The starting design is a 94-residue minibinder that rests its first and third helices against a target protein from the Pseudomonas prophage PssSM-03.

Target sequence: MSKPFDMELFLTSVLTGSYATRQRHLRQAKVIQTAIAERWQRETPWVWQRKHVAWFLDHRLRERSDATRYYYRLTVELLVRRLEKTWFFKCQAKI

Starting binder: SEEEKEELKQEVIYKMLDIGGERMFEKFYEALEKGLSEDEFMEIIEKIVEKLKKELAEEFKKAGMDPEKVFKKFYKDDIKDLREEFREELKALQ

A model of the two together, with the target as the first chain:
């Protein structure tokens, strides 16, 4: 077990669904954590601001498929719920 | 109304993404457990996409959407992203 921060323990109360769904959320949450730490030097979710997460969704993922961005947004919703924040990120499906 | 038509399109798109995501990631972890190659995994993903197009064909028609254009827009390059994620998980198991 990593000593600095345990993302799985952090998300335990909000992870639901099938095994595969929970593992996807955990993997994606770790990707988000690493990206924010690299860009903003904010090492754990407890010190994130809305702008850090918005940067990830809008800029870090800008070249990814619409499906990939949607799935990461679902993981962000879990992280925000665990943080007990009211951050809103507009979800738009466009044709 | 125009708002009702847009809402119907959004509903079909989100249904596509929710069903597709569940199936693709279920197979993602099954393929890892079975030790499949990246190519074998991507063959499974392509079959999921084609089957889902057929399953949702009536809903796309009712919403006035072309399934080929919708899948291309939302899953364009997604095979590349998903393949890279699969490769990374294989490395983590080894």
């Amino acid at each position: 077990m990593s000593k600095p921060f345990d993302m799985e323990l952090f998300l335990t109360s909000v992870l639901t669904g099938s095994y595969a769904t929970r593992q996807r959320h955990l993997r994606q949450a770790k990707v988000i954590q690493t990206a924010i730490a690299e860009r903003w030097q904010r090492e754990t979710p407890w010190v994130w601001q809305r702008k850090h997460v918005a940067w990830f969704l809008d800029h870090r993922l800008r070249e990814r498929s619409d499906a990939t961005r949607y799935y990461y947004r679902l993981t962000v919703e879990l992280l925000v719920r665990r943080l007990e924040k009211t951050w809103f990120f507009k979800c738009q499906a466009k044709i | 109304s125009e708002e009702e038509k847009e809402e119907l399109k959004q509903e079909v798109i989100y249904k596509m993404l929710d069903i597709g995501g569940e199936r693709m990631f279920e197979k993602f972890y099954e393929a890892l457990e079975k030790g499949l190659s990246e190519d074998e995994f991507m063959e499974i993903i392509e079959k999921i996409v084609e089957k889902l197009k057929k399953e949702l064909a009536e809903e796309f028609k009712k919403a006035g959407m072309d399934p080929e254009k919708v899948f291309k827009k939302f899953y364009k390059d997604d095979i590349k992203d998903l393949r890279e994620e699969f490769r990374e998980e294989l490395k983590a198991l080894q």

Every structure and outcome here is a computed prediction; nothing has been measured at the bench.

On binder helix 1, Y14 and L17 lean against target Y70, while F25 meets target R24. On helix 3, F74 nestles against target D66 and A93, and acidic side chains pair with target R27 and R64. Each design makes substitutions in the parent, the best binder so far.

What does E22K+E85Q do?

Result: The calculation disfavors it and cannot place the binder reliably. In the parent, E22 on helix 1 hydrogen-bonds to target S18 and T21, and E85 on helix 3 forms a salt bridge with target R27. Losing negative charge beside an arginine-rich surface may be the problem, though either substitution could be responsible.

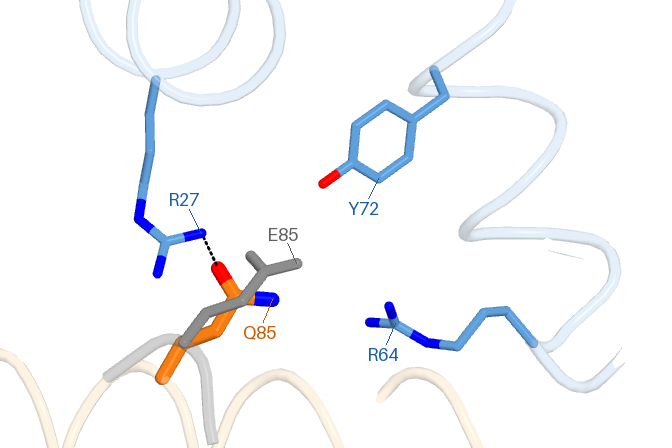
E85Q is shown with the old side chain in gray, the new one in orange, and target R27, R64 and Y72 in blue. Here and below, any dashes link polar atoms that lie close in one sampled model; some don't hold up in repeat predictions, and the text doesn't count them.

How does F74E fare?

Result: It is strongly disfavored, with no dependable bound arrangement. The parent's ring lies against target D66 and A93, and its backbone hydrogen-bonds to that of target A67. Glutamate removes the ring and puts a negative charge near the target aspartate, probably adding repulsion to lost packing.

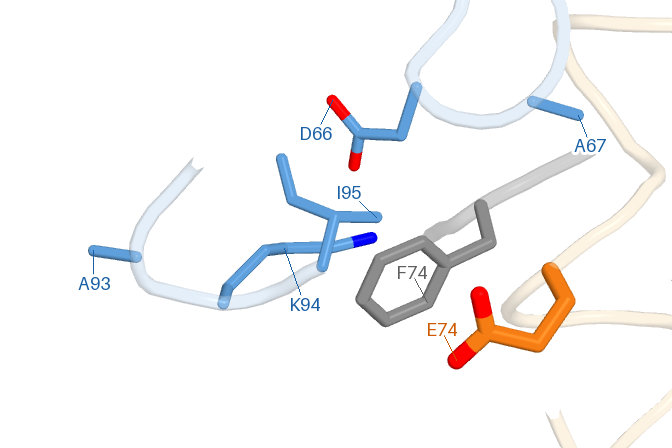
F74E appears with target D66, A67 and A93.

What about Y29T+F74H?

Result: The calculation strongly disfavors the pair, and the binder's placement becomes uncertain. Threonine shortens the helix 1 side chain that reaches target Q23, while histidine offers target D66 and A93 a smaller, more polar ring. Either could weaken the packing.

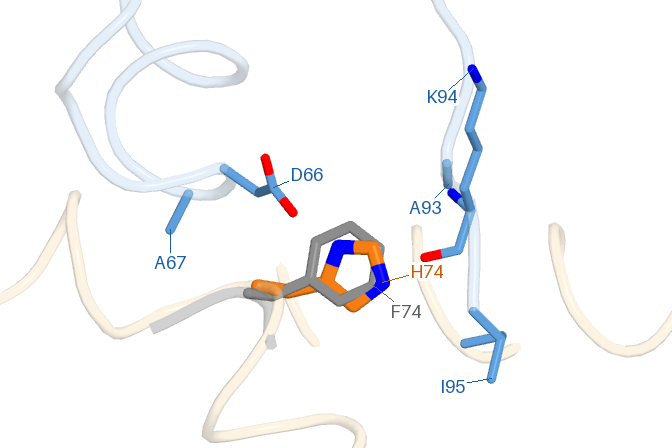
F74H is laid onto the parent's pose beside target D66, A67 and A93.

What happens with D78L, on helix 3?

Result: This design is favored and becomes the parent. Aspartate touches target A67 and hydrogen-bonds to target T68; leucine gives up that bond and fits against target A67 and Y71. A methyl group and an aromatic ring plausibly make better neighbors for a hydrocarbon than for a charge. The gain comes despite losses elsewhere, including the hydrogen bond from binder Q10 to the backbone of target A93.

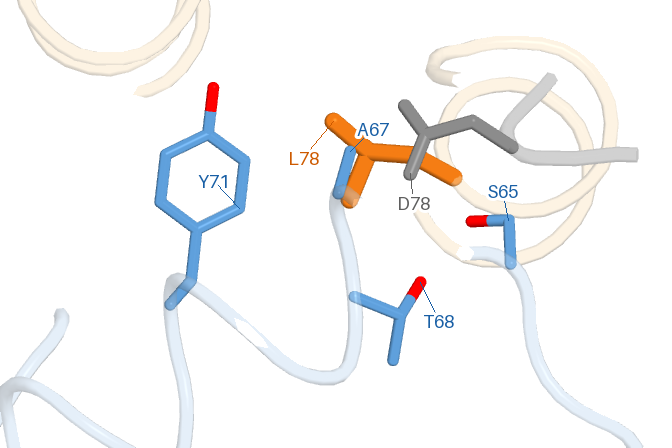
D78L sits among target S65, A67, T68 and Y71.

With L78 in place, how does F25K+F74L compare?

Result: It is heavily disfavored, and no reliable complex emerges. Binder F25 lies against target R24 and Y71, where lysine would bring like charges together. Leucine keeps binder position 74 hydrophobic but lacks the flat ring. The two effects cannot be separated here.

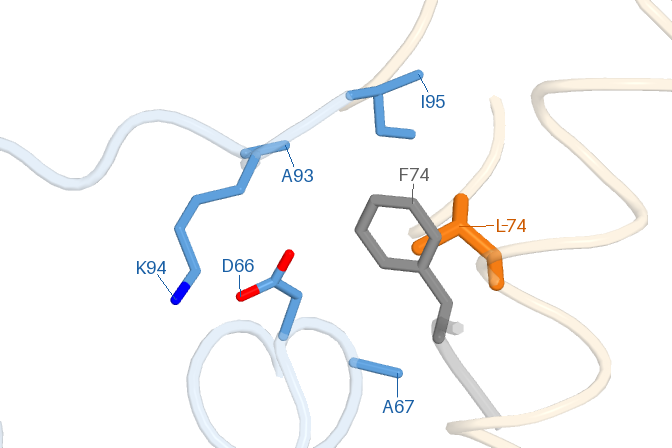
F74L is drawn near target D66, A93 and I95.

What does F25W change?

Result: The calculation has no real preference, so the parent stays. Tryptophan keeps phenylalanine's contact with target R24 but loses target Y71, as does binder Y75. Binder D81 gains a hydrogen bond to target T68, so the larger ring seems to trade some contacts for others.

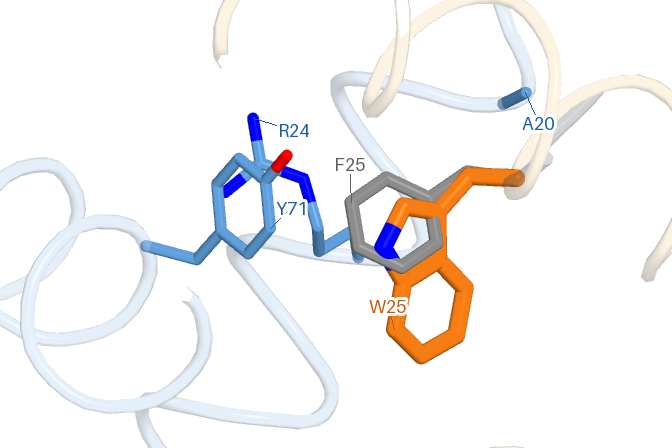
F25W is shown with target A20, R24 and Y71.

How about F25Y+D77K?

Result: The calculation favors the pair, and both substitutions carry forward. Tyrosine preserves the ring's contacts with target R24 and Y71. On helix 3, D77 only rests against target S65, whereas the longer lysine also lies along target R64 and hydrogen-bonds to the backbone of target E63. Binder Y29 also gains a hydrogen bond to the backbone of target Q23. Lysine's reach is an appealing explanation, but neither substitution is tested alone.

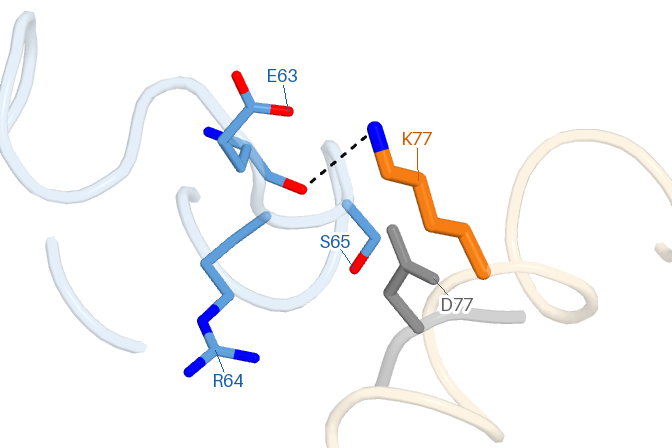
D77K appears beside target E63, R64 and S65.

What comes of F74M+E84D?

Result: This design is disfavored. Methionine touches target I95, whereas the parent's ring touches target D66. Farther along helix 3, the shorter acid at 84 keeps its salt bridge to target R64, but binder E88 loses its bridge to target R27. The cost could come from either site.

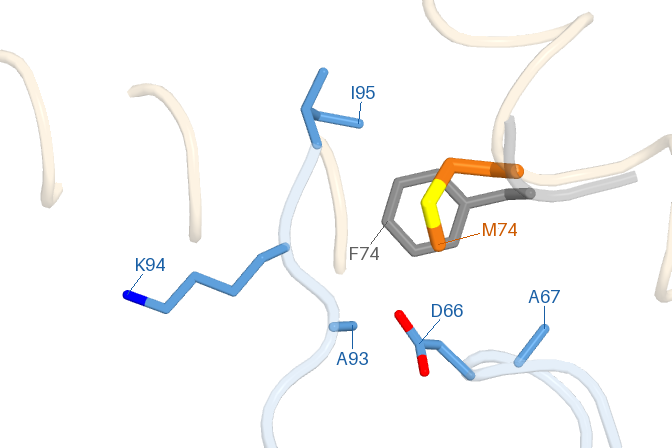
F74M is pictured with target D66, A67 and I95.

And E84L by itself?

Result: It is neither favored nor disfavored, and the parent is kept. Leucine gives up the salt bridge and only grazes target R64. That bridge appears dispensable, perhaps because binder D81 also pairs with this arginine.

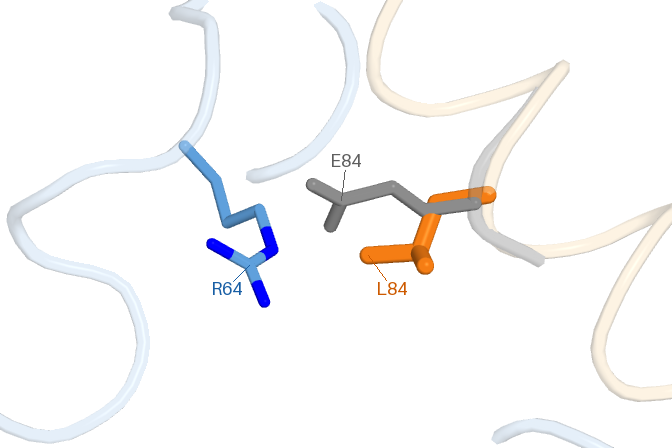
E84L is drawn next to target R64.

Where does F74N lead?

Result: The calculation disfavors it. The small, polar amide loses the ring's packing against target D66 and merely brushes target A67 and I95. Binder D18 also stops packing against target Y70. Together with the other replacements at 74, this suggests that the site prefers a broad, nonpolar ring.

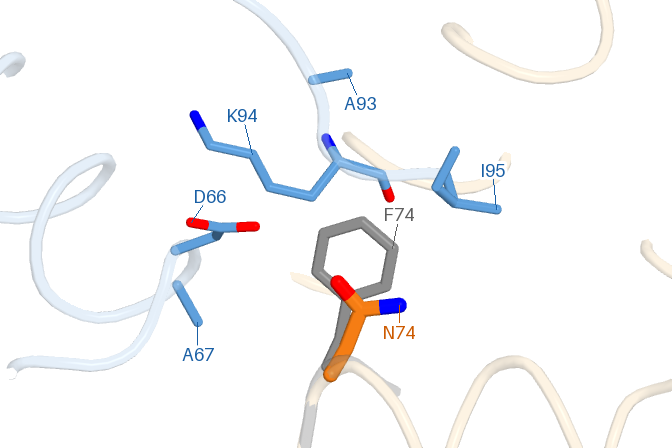
F74N is shown near target D66, A67 and I95.

What does G20N do on helix 1?

Result: It comes out about level and is not retained. Glycine hardly reaches target Y71, while asparagine hydrogen-bonds to it. However, binder L78 loses contact with the same tyrosine, which may cancel any benefit.

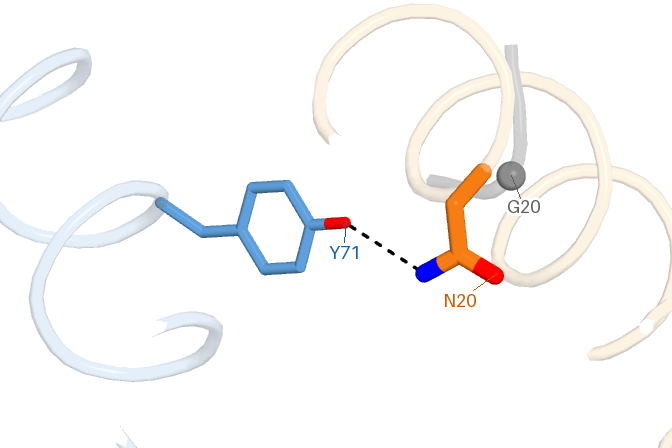
G20N appears alongside target Y71.

How does L17Q+G20L turn out?

Result: It is strongly disfavored by the calculation. Glutamine retains leucine's packing against target A67 and Y70 and the backbone hydrogen bond to target Y71, which position 20 still only skims. These local contacts do not explain the drop. Burying a polar amide may be costly, and packing is lost elsewhere: binder Y29, K73 and L78 part from target R24, I95 and Y71, respectively.

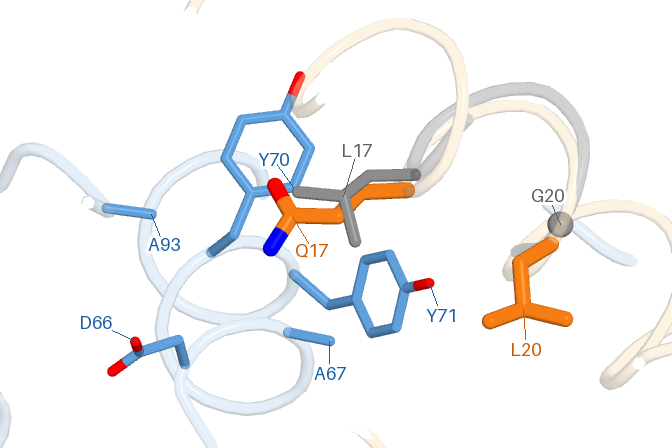
L17Q+G20L is drawn with target A67, Y70 and Y71.

What is the effect of I13V?

Result: The calculation is essentially indifferent, and the parent stands. Valine is a carbon shorter than isoleucine, yet it still reaches target I95 from helix 1. Either branched hydrophobic side chain seems to serve.

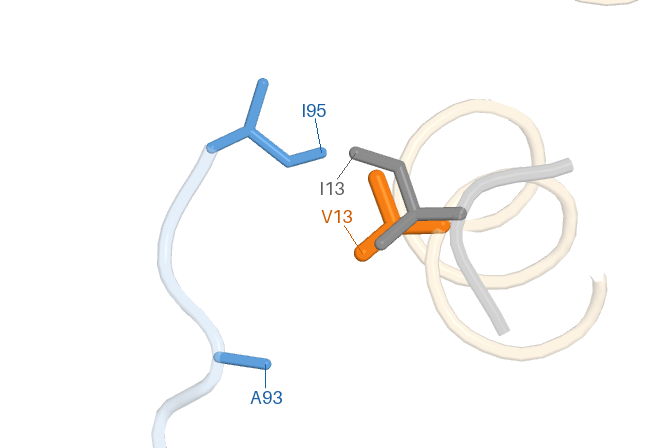
I13V sits near target A93 and I95.

What happens with E85D?

Result: It is favored and becomes the new parent. Glutamate lies against target R27 and forms a salt bridge with it; aspartate does the same and also bridges to target R64. The shorter side chain probably holds its charge in a better spot between the arginines. Meanwhile, binder E84 loses its bridge to target R64, and binder I13 loses contact with target I95.

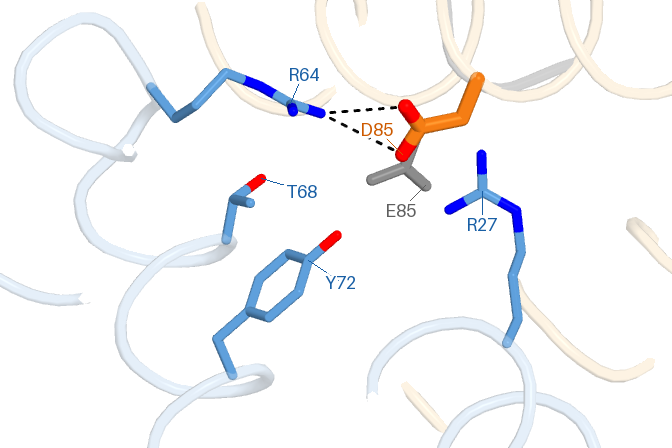
E85D is shown among target R27, R64, T68 and Y72.

How does E3K+G21A compare?

Result: It is roughly a tie, so neither substitution is kept. Binder position 3 makes no lasting target contact with either charge. At 21, also on helix 1, glycine's backbone hydrogen bond to target Y71 gives way to alanine packing against that residue, apparently an even exchange.

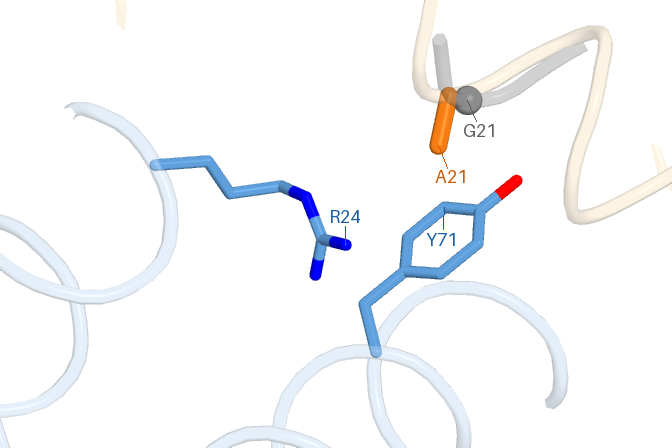
G21A appears with target R24 and Y71.

What about L17M+D81N?

Result: The calculation strongly disfavors it and finds no trustworthy placement. In the parent, L17 fits against target A67 and Y70, while D81 on helix 3 forms a salt bridge with target R64 and hydrogen-bonds to target S65 and T68. Asparagine removes the charge from that network, and methionine replaces a branched side chain with a longer, more flexible one. Either or both may be to blame.

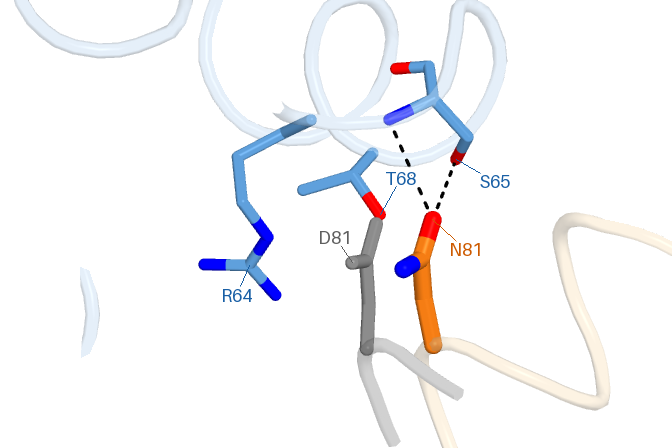
D81N is pictured beside target R64, S65 and T68.

The best design overall carries F25Y+D77K+L78's substitution D78L and E85D. The calculation favors it by a wide margin over the start and predicts its interface with confidence.

Final binder: SEEEKEELKQEVIYKMLDIGGERMYEKFYEALEKGLSEDEFMEIIEKIVEKLKKELAEEFKKAGMDPEKVFKKFYKKLIKDLREDFREELKALQ

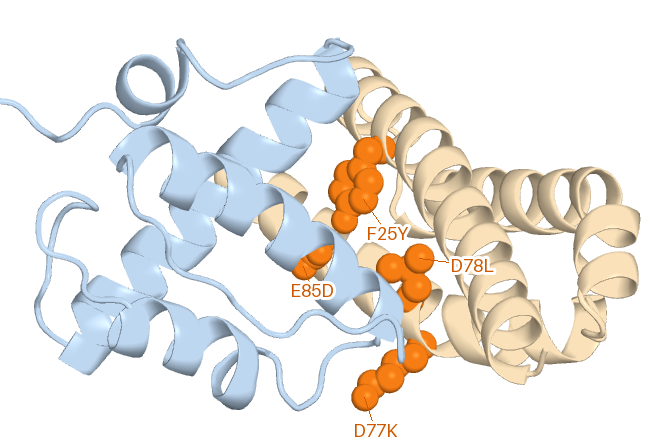
The final complex has the target in pale blue and the binder in pale orange, with orange spheres marking side chains that differ from the start.

So what does this target want from a binder? The predictions favor a nonpolar center, with binder Y14, L17 and L78 covering target A67, Y70 and Y71, and F74 resting against target D66 and I95. Leucine is preferred to aspartate at 78, and every design that replaces F74 is disfavored. Aromatic rings at binder positions 25 and 29 cover the area around target R24, though enlarging 25 to tryptophan adds nothing.

Around that center, the predictions favor well-placed charge: binder D81 at target R64, S65 and T68, D85 between target R27 and R64, and E88 and E89 beside target R27. Binder K77, favored together with Y25, reaches the target's loop backbone, and binder E22 hydrogen-bonds to target S18 and T21. Binder positions 3, 13, 20, 21 and 84 tolerate at least some change.

The clearest thing to avoid is a polar or acidic side chain at 74. Replacing L17, putting lysine at 25, shrinking Y29, or removing the acids at 22, 81 and 85 also looks risky for predicted binding, although that evidence comes only from paired substitutions.